# A nanobody against S-adenosylmethionine decarboxylase

The target is S-adenosylmethionine decarboxylase from Actinomyces, an enzyme of polyamine biosynthesis.

Target sequence, possibly a single domain: MQPASICSVGFRLSGAQRDTLDDLEAIERALRRVADAAALTPVASVHHRFQPQGISAVLVLAESHIAIHTWPEERTAHVTLTSCRDLPADTIVSVSRLLKGDLGAGTVVSGTVVV

Starting nanobody (VHH): QVQLVETGGGLVQAGGSLRLSCAASGNIDSIFLMGWFRQAPGKQRELVAAILSDGSTQYADSVKGRFTISRDNTKGSVYLQMNSLKPEDTAVYYCAALVIIRGGFMQLYWGRGTQVTVSS

Structure prediction before any mutation:
Amino acid sequence: MQPASICSVGFRLSGAQRDTLDDLEAIERALRRVADAAALTPVASVHHRFQPQGISAVLVLAESHIAIHTWPEERTAHVTLTSCRDLPADTIVSVSRLLKGDLGAGTVVSGTVVV
Amino acid sequence: QVQLVETGGGLVQAGGSLRLSCAASGNIDSIFLMGWFRQAPGKQRELVAAILSDGSTQYADSVKGRFTISRDNTKGSVYLQMNSLKPEDTAVYYCAALVIIRGGFMQLYWGRGTQVTVSS
């Protein structure tokens, strides 16, 4: 009997652009590009702007999601990508590259997130 | 872990009202946002209403003025008061919770859903 597989990959971005991390349009665009790179279809989104700055956003996919929380003051962001199956290593690399570019990050570290 | 259980669905005539409830259990102190989504046959799941831990709310345009979301933070429960129901509100309604997890990342959890059917 095989157990159900759930894959949550976390991406920690450091040295990202402050203005971008507080720009909802840029954040939402980045999440949609991640979904596209992972061959996942968005169905809804929810966000919240913090005072004085910072954004939490979730892009809801059919049976999964992509979530981000940003700290412009720290130039950091955390992204969670959850899938019903293991994500290929090539997909994780592609997503890391997209996030780094879109958010202007100096570094991106990825790893499994236990939920 | 967070588990979500929806109640309150059923059959109602157009113009009627229903109140949905969602009980959260587990590590409810880390819940950042709770909300309701719905999925009608042949359509994609859509946001209906959401409420954050600070009490701020968001509504889909199609339900604004008719539906009210509220939350009992002490019990991790969320409610959806649905008034002036229309046949197009017919759907499975899912409770969702966005939870802060290890390392400051966030995870979305779903309930099993409850059927709402609005007859004309």

Numbering runs sequentially along each chain and follows no antibody scheme. All structures and binding outcomes here are computed, and none comes from an experiment.

The site lies mostly on the target's β-strands and mixes small hydrophobic residues (A44, V46, V58, V60) with histidines (H48, H65, H69, H78). Target loops contribute F50, V113 and V115. The nanobody meets this surface with its framework and its three variable loops, CDR1 to CDR3. Each mutant is made from, and compared with, the best design so far, called the template.

## L52M and F105V

Combining L52M in CDR2 with F105V in CDR3 gives a poorer predicted binder. Methionine keeps leucine's contact with target H48. Binder F105 lies against target G10, F11, R12, H78, V79 and V113, whereas valine reaches only H78 and V113. Binder Q58 and Q107 also lose hydrogen bonds. The missing ring is a plausible cause, but neither substitution is tested alone.

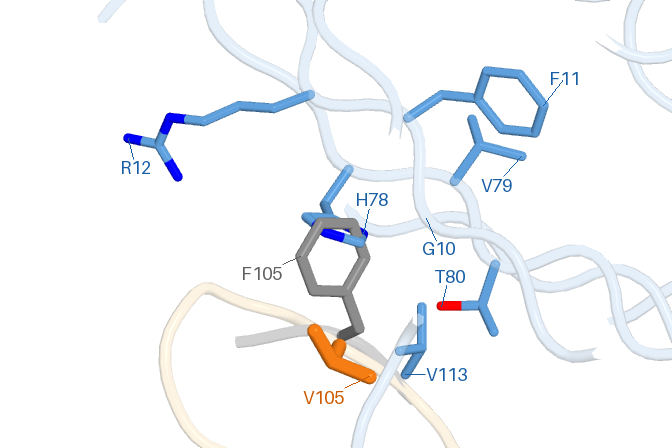
F105V near target G10, F11, R12, H78 and V113, with the old side chain gray, the new one orange and target residues blue. Only one of the repeated predictions is pictured each time, with dashes for its possible hydrogen bonds; the discussion ignores those that don't recur across predictions.

## F105L

F105L is predicted to bind far more weakly. The ring's broad contact gives way to a complex that cannot be modelled reliably. Since leucine is also hydrophobic, the position seems to need phenylalanine's size or flatness as well.

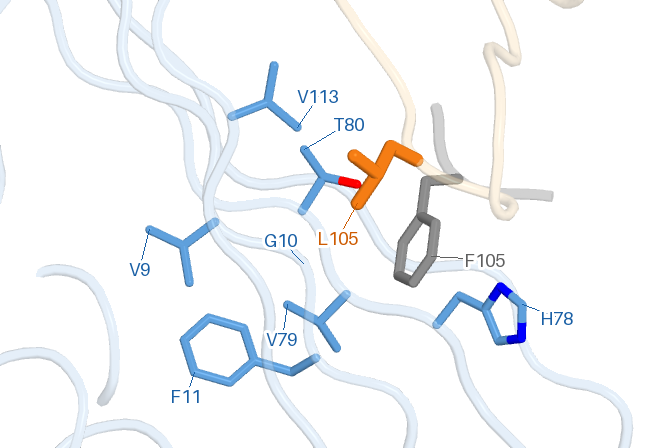
F105L beside target G10, F11, H78 and V113.

## G104A and L108F

The CDR3 pair G104A and L108F underperforms severely in silico. In the template, G104 grazes target W71 and H78, while L108 rests on target H65 and makes a backbone hydrogen bond to it. The mutant has no dependable placement, so either added bulk could be responsible.

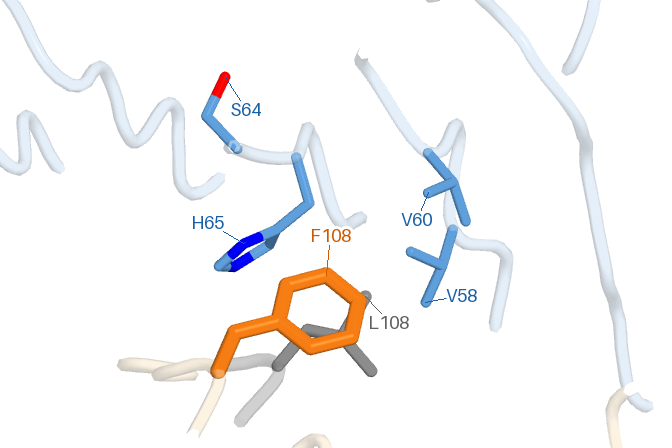
L108F near target V58, V60 and H65.

## F105Q

F105Q is predicted to be strongly deleterious. No trustworthy binding geometry emerges, but a flexible polar amide is presumably a poor replacement for a ring lying across target G10, V79 and V113.

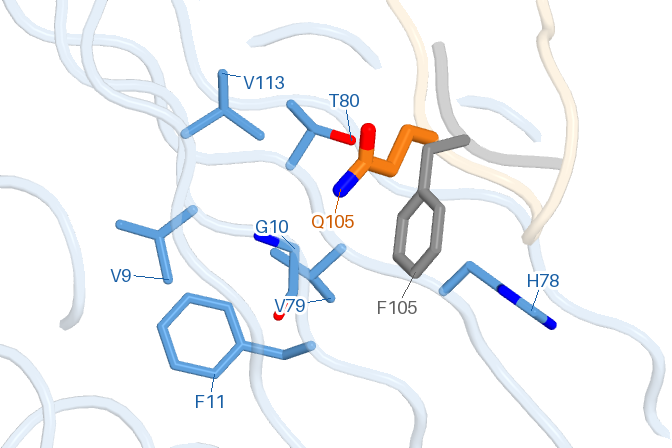
F105Q among target G10, F11, H78 and V79.

## G103Y

With G103Y in CDR3, the nanobody is predicted to bind more weakly. The backbone hydrogen bond to target H78 survives, but tyrosine adds no contact, and binder Q58 loses its bond to the backbone of target H47. Glycine's flexibility may be given up for nothing in return.

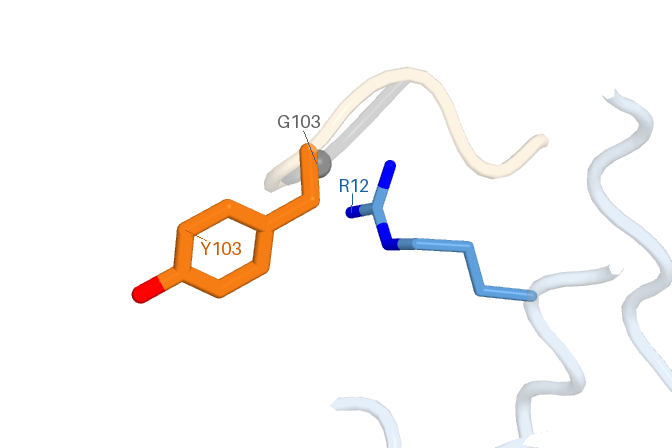
G103Y beside target R12.

## I101V

The CDR3 substitution I101V underperforms in silico. Isoleucine touches target V113 and V115, while valine holds no lasting contact, and binder F105 loses target R12. Being one carbon shorter apparently leaves this hydrophobic patch out of reach.

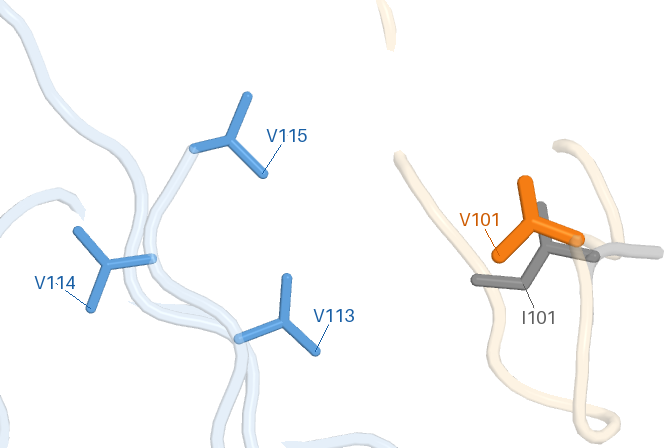
I101V near target V113, V114 and V115.

## M106F

M106F, also in CDR3, makes a much poorer predicted binder. Methionine lies against target S56 and H69, with its backbone hydrogen-bonded to target T80. The mutant cannot be placed with any certainty. A rigid ring may not fit where a flexible chain does.

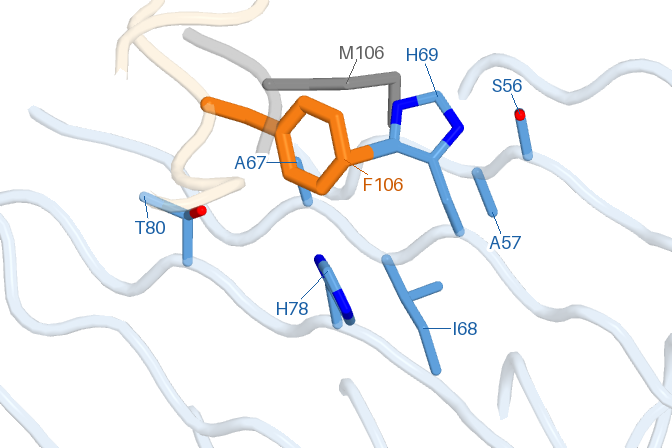
M106F among target S56, A67, H69 and T80.

## F32W

F32W in CDR1 is predicted to be deleterious. Both rings contact target H48, F50 and S56, so the larger one gains no partner, while binder F105 loses target R12. These small changes do not clearly explain the result.

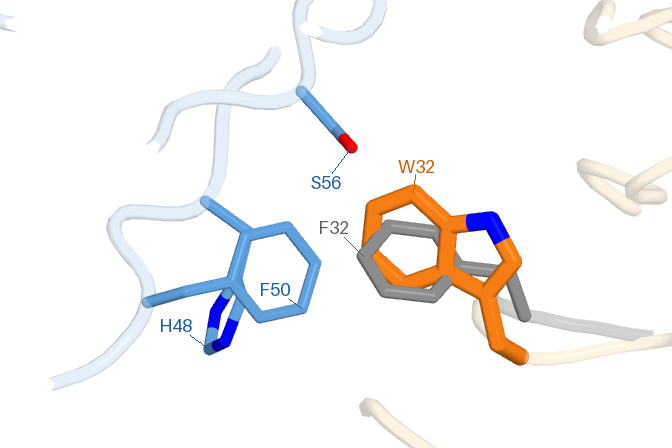
F32W beside target H48, F50 and S56.

## F32I and L33F

The CDR1 mutant carrying F32I and L33F outperforms the template in silico. Isoleucine keeps target F50 but gives up H48 and S56. Next to it, a leucine that only brushed target V46 becomes a ring covering V46 and V58. Burying these valines may outweigh the hydrogen bonds lost from binder Q58 and Q107, although this comparison cannot divide the credit. Both substitutions enter the template.

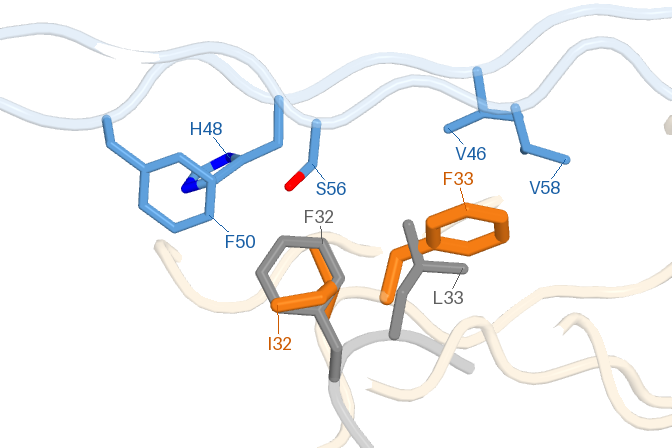
F32I and L33F with target V46, H48, F50, S56 and V58.

## I32F

The reversion I32F, with F33 retained, is predicted to bind more weakly. Phenylalanine trades target F50 for H47, H48, S56 and V58, and the nanobody shifts on the site. Some contacts form elsewhere, but binder F33 loses target V58 and binder Q44 loses target V43. Isoleucine is thus preferred beside F33, perhaps because adjacent rings compete for space.

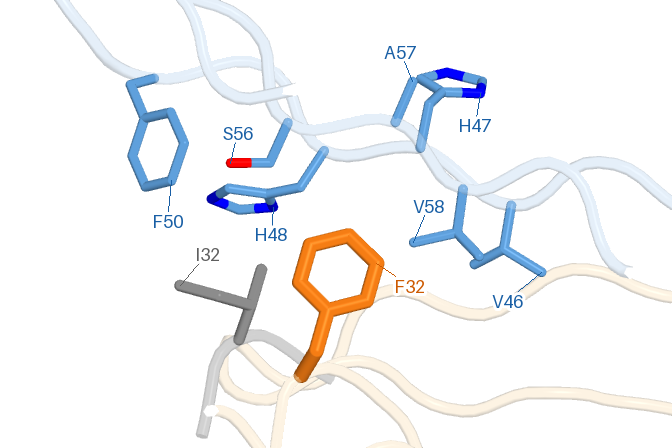
I32F near target H47, H48, F50, S56 and V58.

## L98I

L98I in CDR3 is predicted to be highly deleterious. Either isomer touches target V58, but binder F33 now loses that valine, binder L47 loses target V46, and binder G103 loses a backbone hydrogen bond to target R12. Branching closer to the backbone may disturb the surrounding fit.

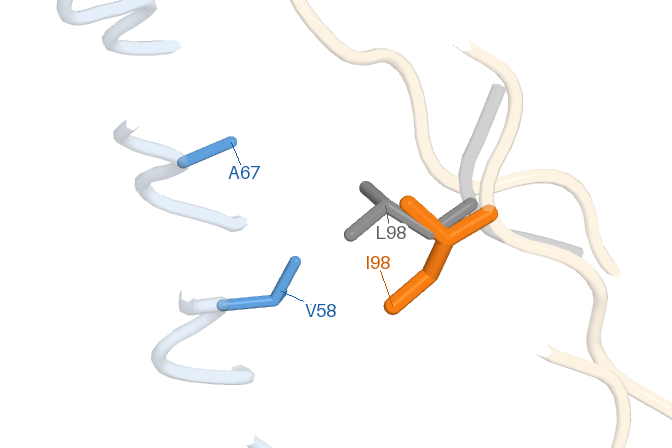
L98I beside target V58 and A67.

## L52F

The CDR2 mutant L52F is predicted to bind more tightly. Leucine reaches only target H48, whereas phenylalanine spans V46 and H48, plausibly because a flat ring suits both valine and imidazole surfaces. Binder F37 gains target V46, and binder D54 gains a hydrogen bond to target H48 and contact with F50. Binder L98 and M106 lose target V58 and S56, respectively. L52F joins the template.

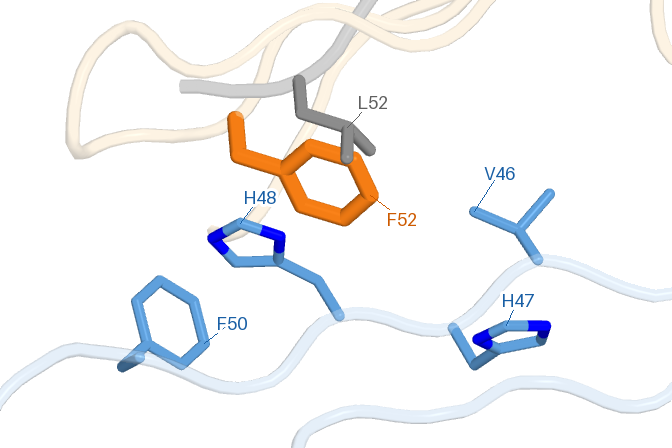
L52F with target V46, H47, H48 and F50.

## D54Y

D54Y in CDR2 underperforms by a wide margin in silico. Tyrosine keeps target F50 but loses both aspartate's hydrogen bond to target H48 and its packing there. Binder I32 also leaves target F50, although binder L98 regains target V58. A short hydrogen-bond acceptor appears to suit the histidine better than a bulky ring.

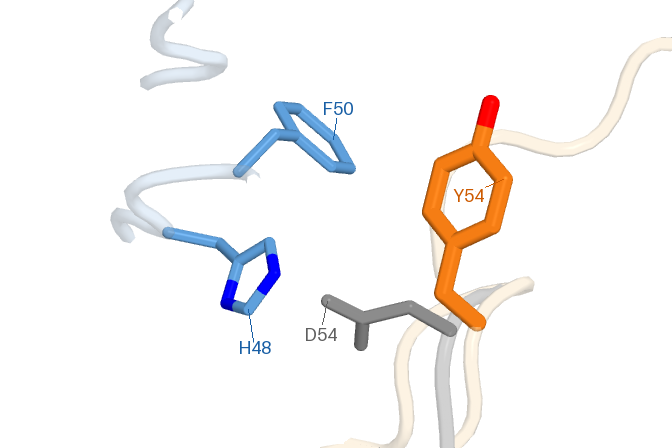
D54Y beside target H48 and F50.

## F33L and F52M

Together, F33L and F52M yield a far poorer predicted binder. Leucine gives up target V58 and scarcely reaches V46, while methionine retains target H48 but not V46. Binder F37 loses that valine too, and binder I101 loses target V115. Uncovering target V46 is a likely cost, to which both substitutions may contribute.

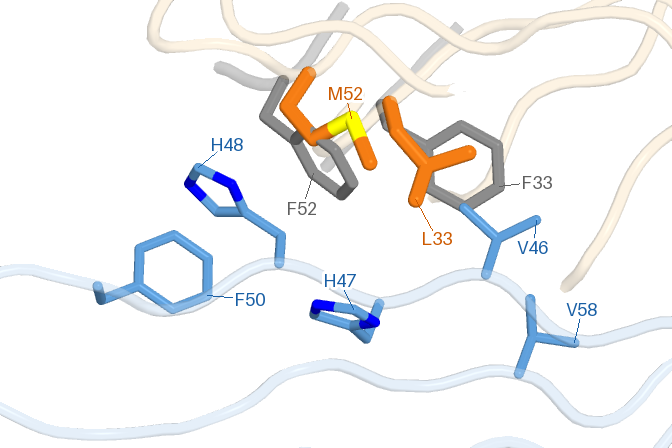
F52M and F33L near target V46, H48 and V58.

## Q107R

Q107R in CDR3 is predicted to bind much more weakly. Glutamine rests against target V115, whereas arginine merely skims target I6 and H65. Binder D54, I101 and F105 also lose packing against target H48, V115 and F11, respectively. The longer, charged side chain seems hard to accommodate.

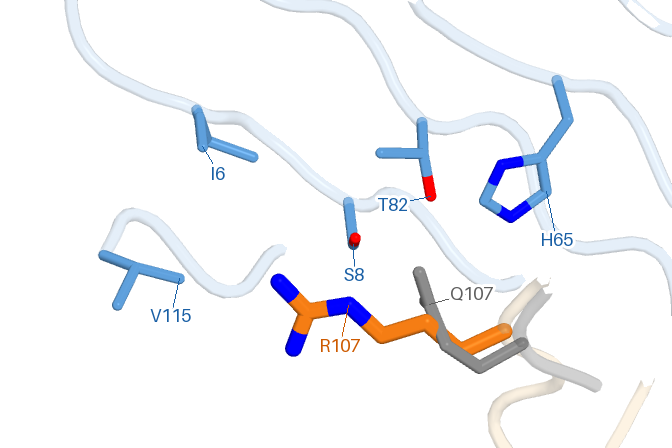
Q107R among target I6, H65 and V115.

## L98I in the F52 template

On the template that now carries F52, L98I underperforms in silico, though less sharply than before. Leucine here only grazes target A67. Isoleucine reaches target V58, and binder M106 and Q107 gain contacts, yet binder F33 again loses V58. The recurrence suggests that isoleucine displaces a more valuable interaction.

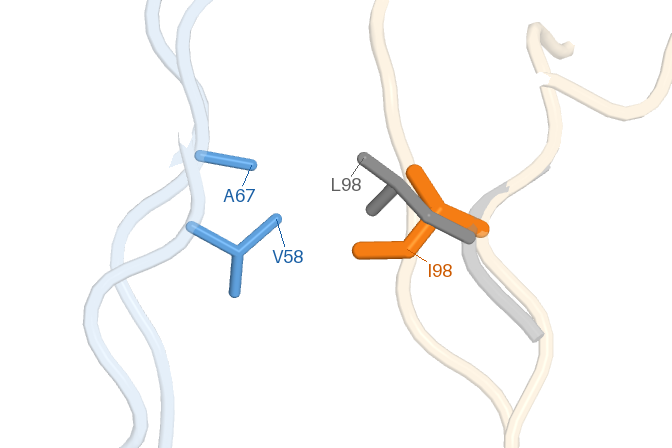
L98I with target V58 and A67.

## I32F in the F52 template

In this background, I32F is predicted to be strongly deleterious. The ring keeps target F50 and adds S56 and H69, and binder Q107 gains a hydrogen bond to target H65. The only loss is between binder D54 and target F50, so the contacts do not explain so large a penalty.

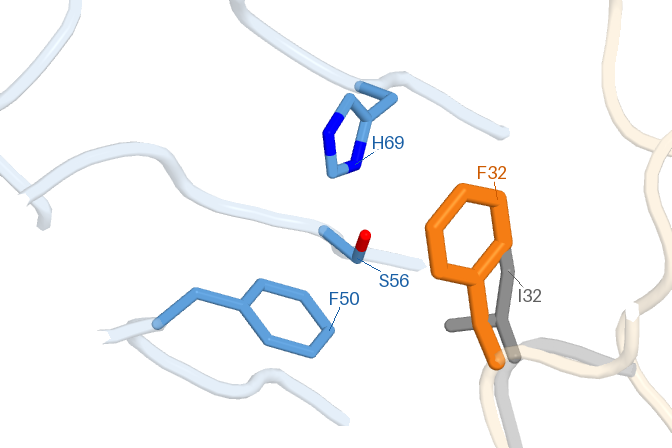
I32F beside target F50, S56 and H69.

## G104S

G104S gives a poorer predicted binder. Serine keeps glycine's backbone hydrogen bond to target H78 and adds a bond to target R12. Despite further gains at target S8 and V58, binder F105 loses target G10 and F11, and binder I101 loses target V115. The new bonds may not repay the disturbed CDR3 packing.

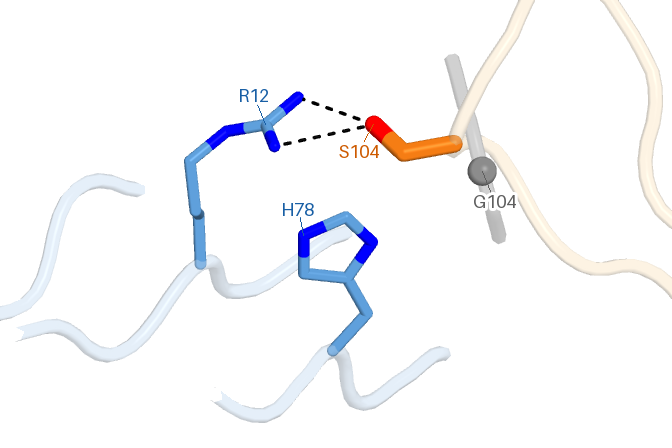
G104S near target R12 and H78.

## F33L and F105V

Pairing F33L with F105V is predicted to weaken binding greatly. One ring is removed from target V46 and V58 and another from the patch around target G10 and H78. No reliable complex results, so their separate effects are unknown.

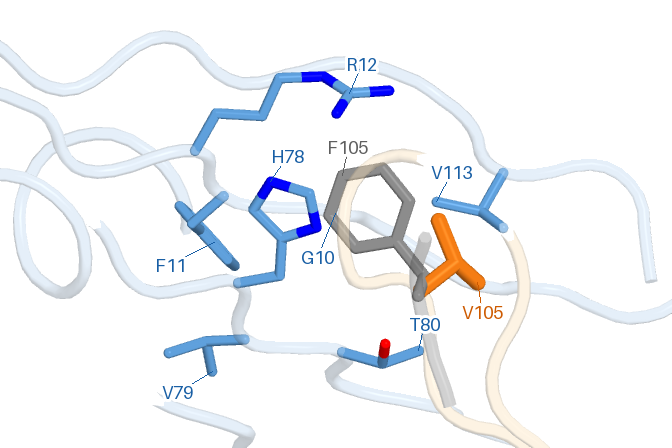
F105V, laid onto the earlier design's pose, near target G10, F11, R12, H78 and V113.

## The final design

The best design carries F32I, L33F and L52F. It is a far better predicted binder than the starting nanobody, and its interface is modelled with confidence.

Final sequence: QVQLVETGGGLVQAGGSLRLSCAASGNIDSIIFMGWFRQAPGKQRELVAAIFSDGSTQYADSVKGRFTISRDNTKGSVYLQMNSLKPEDTAVYYCAALVIIRGGFMQLYWGRGTQVTVSS

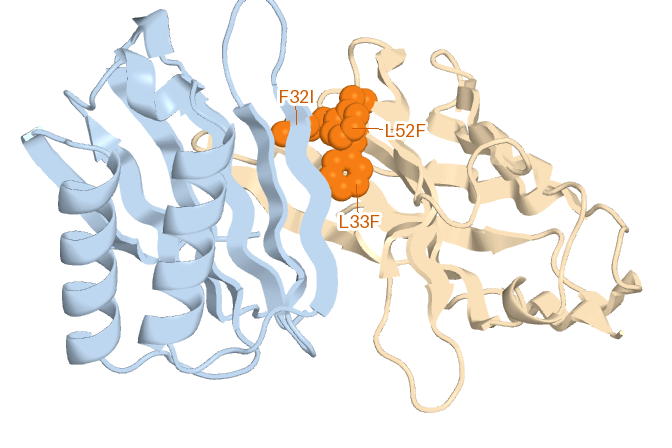
The whole final complex, with the target pale blue, the binder pale orange and side chains that differ from the start as orange spheres.

## What this target wants from a binder

The predictions favor aromatic cover over target V46, H48 and V58, supplied by binder F33 and F52. The benefit of F52 is shown alone, while that of F33 is inferred from paired substitutions. Nearby, the binder does best with a compact hydrophobic I32 against target F50 and a small acceptor, D54, at target H48. Framework residues F37, L47 and W110 extend the hydrophobic contact, though none is varied.

In CDR3, the predictions favor the starting residues: aromatic F105 across the patch around target G10 and H78, flexible M106 by target H69, and I101 and uncharged Q107 against target V115. Binder G103, G104, M106 and L108 anchor the loop through backbone hydrogen bonds.

The models argue against smaller or polar replacements for binder F105, shortening I101, adding side chains to G103 or G104, isoleucine at 98, arginine at 107, and rings at 54, at 106, or at 32 beside F33. Extra contacts alone do not ensure better predicted binding, particularly when they pull F33 or F105 away from their partners.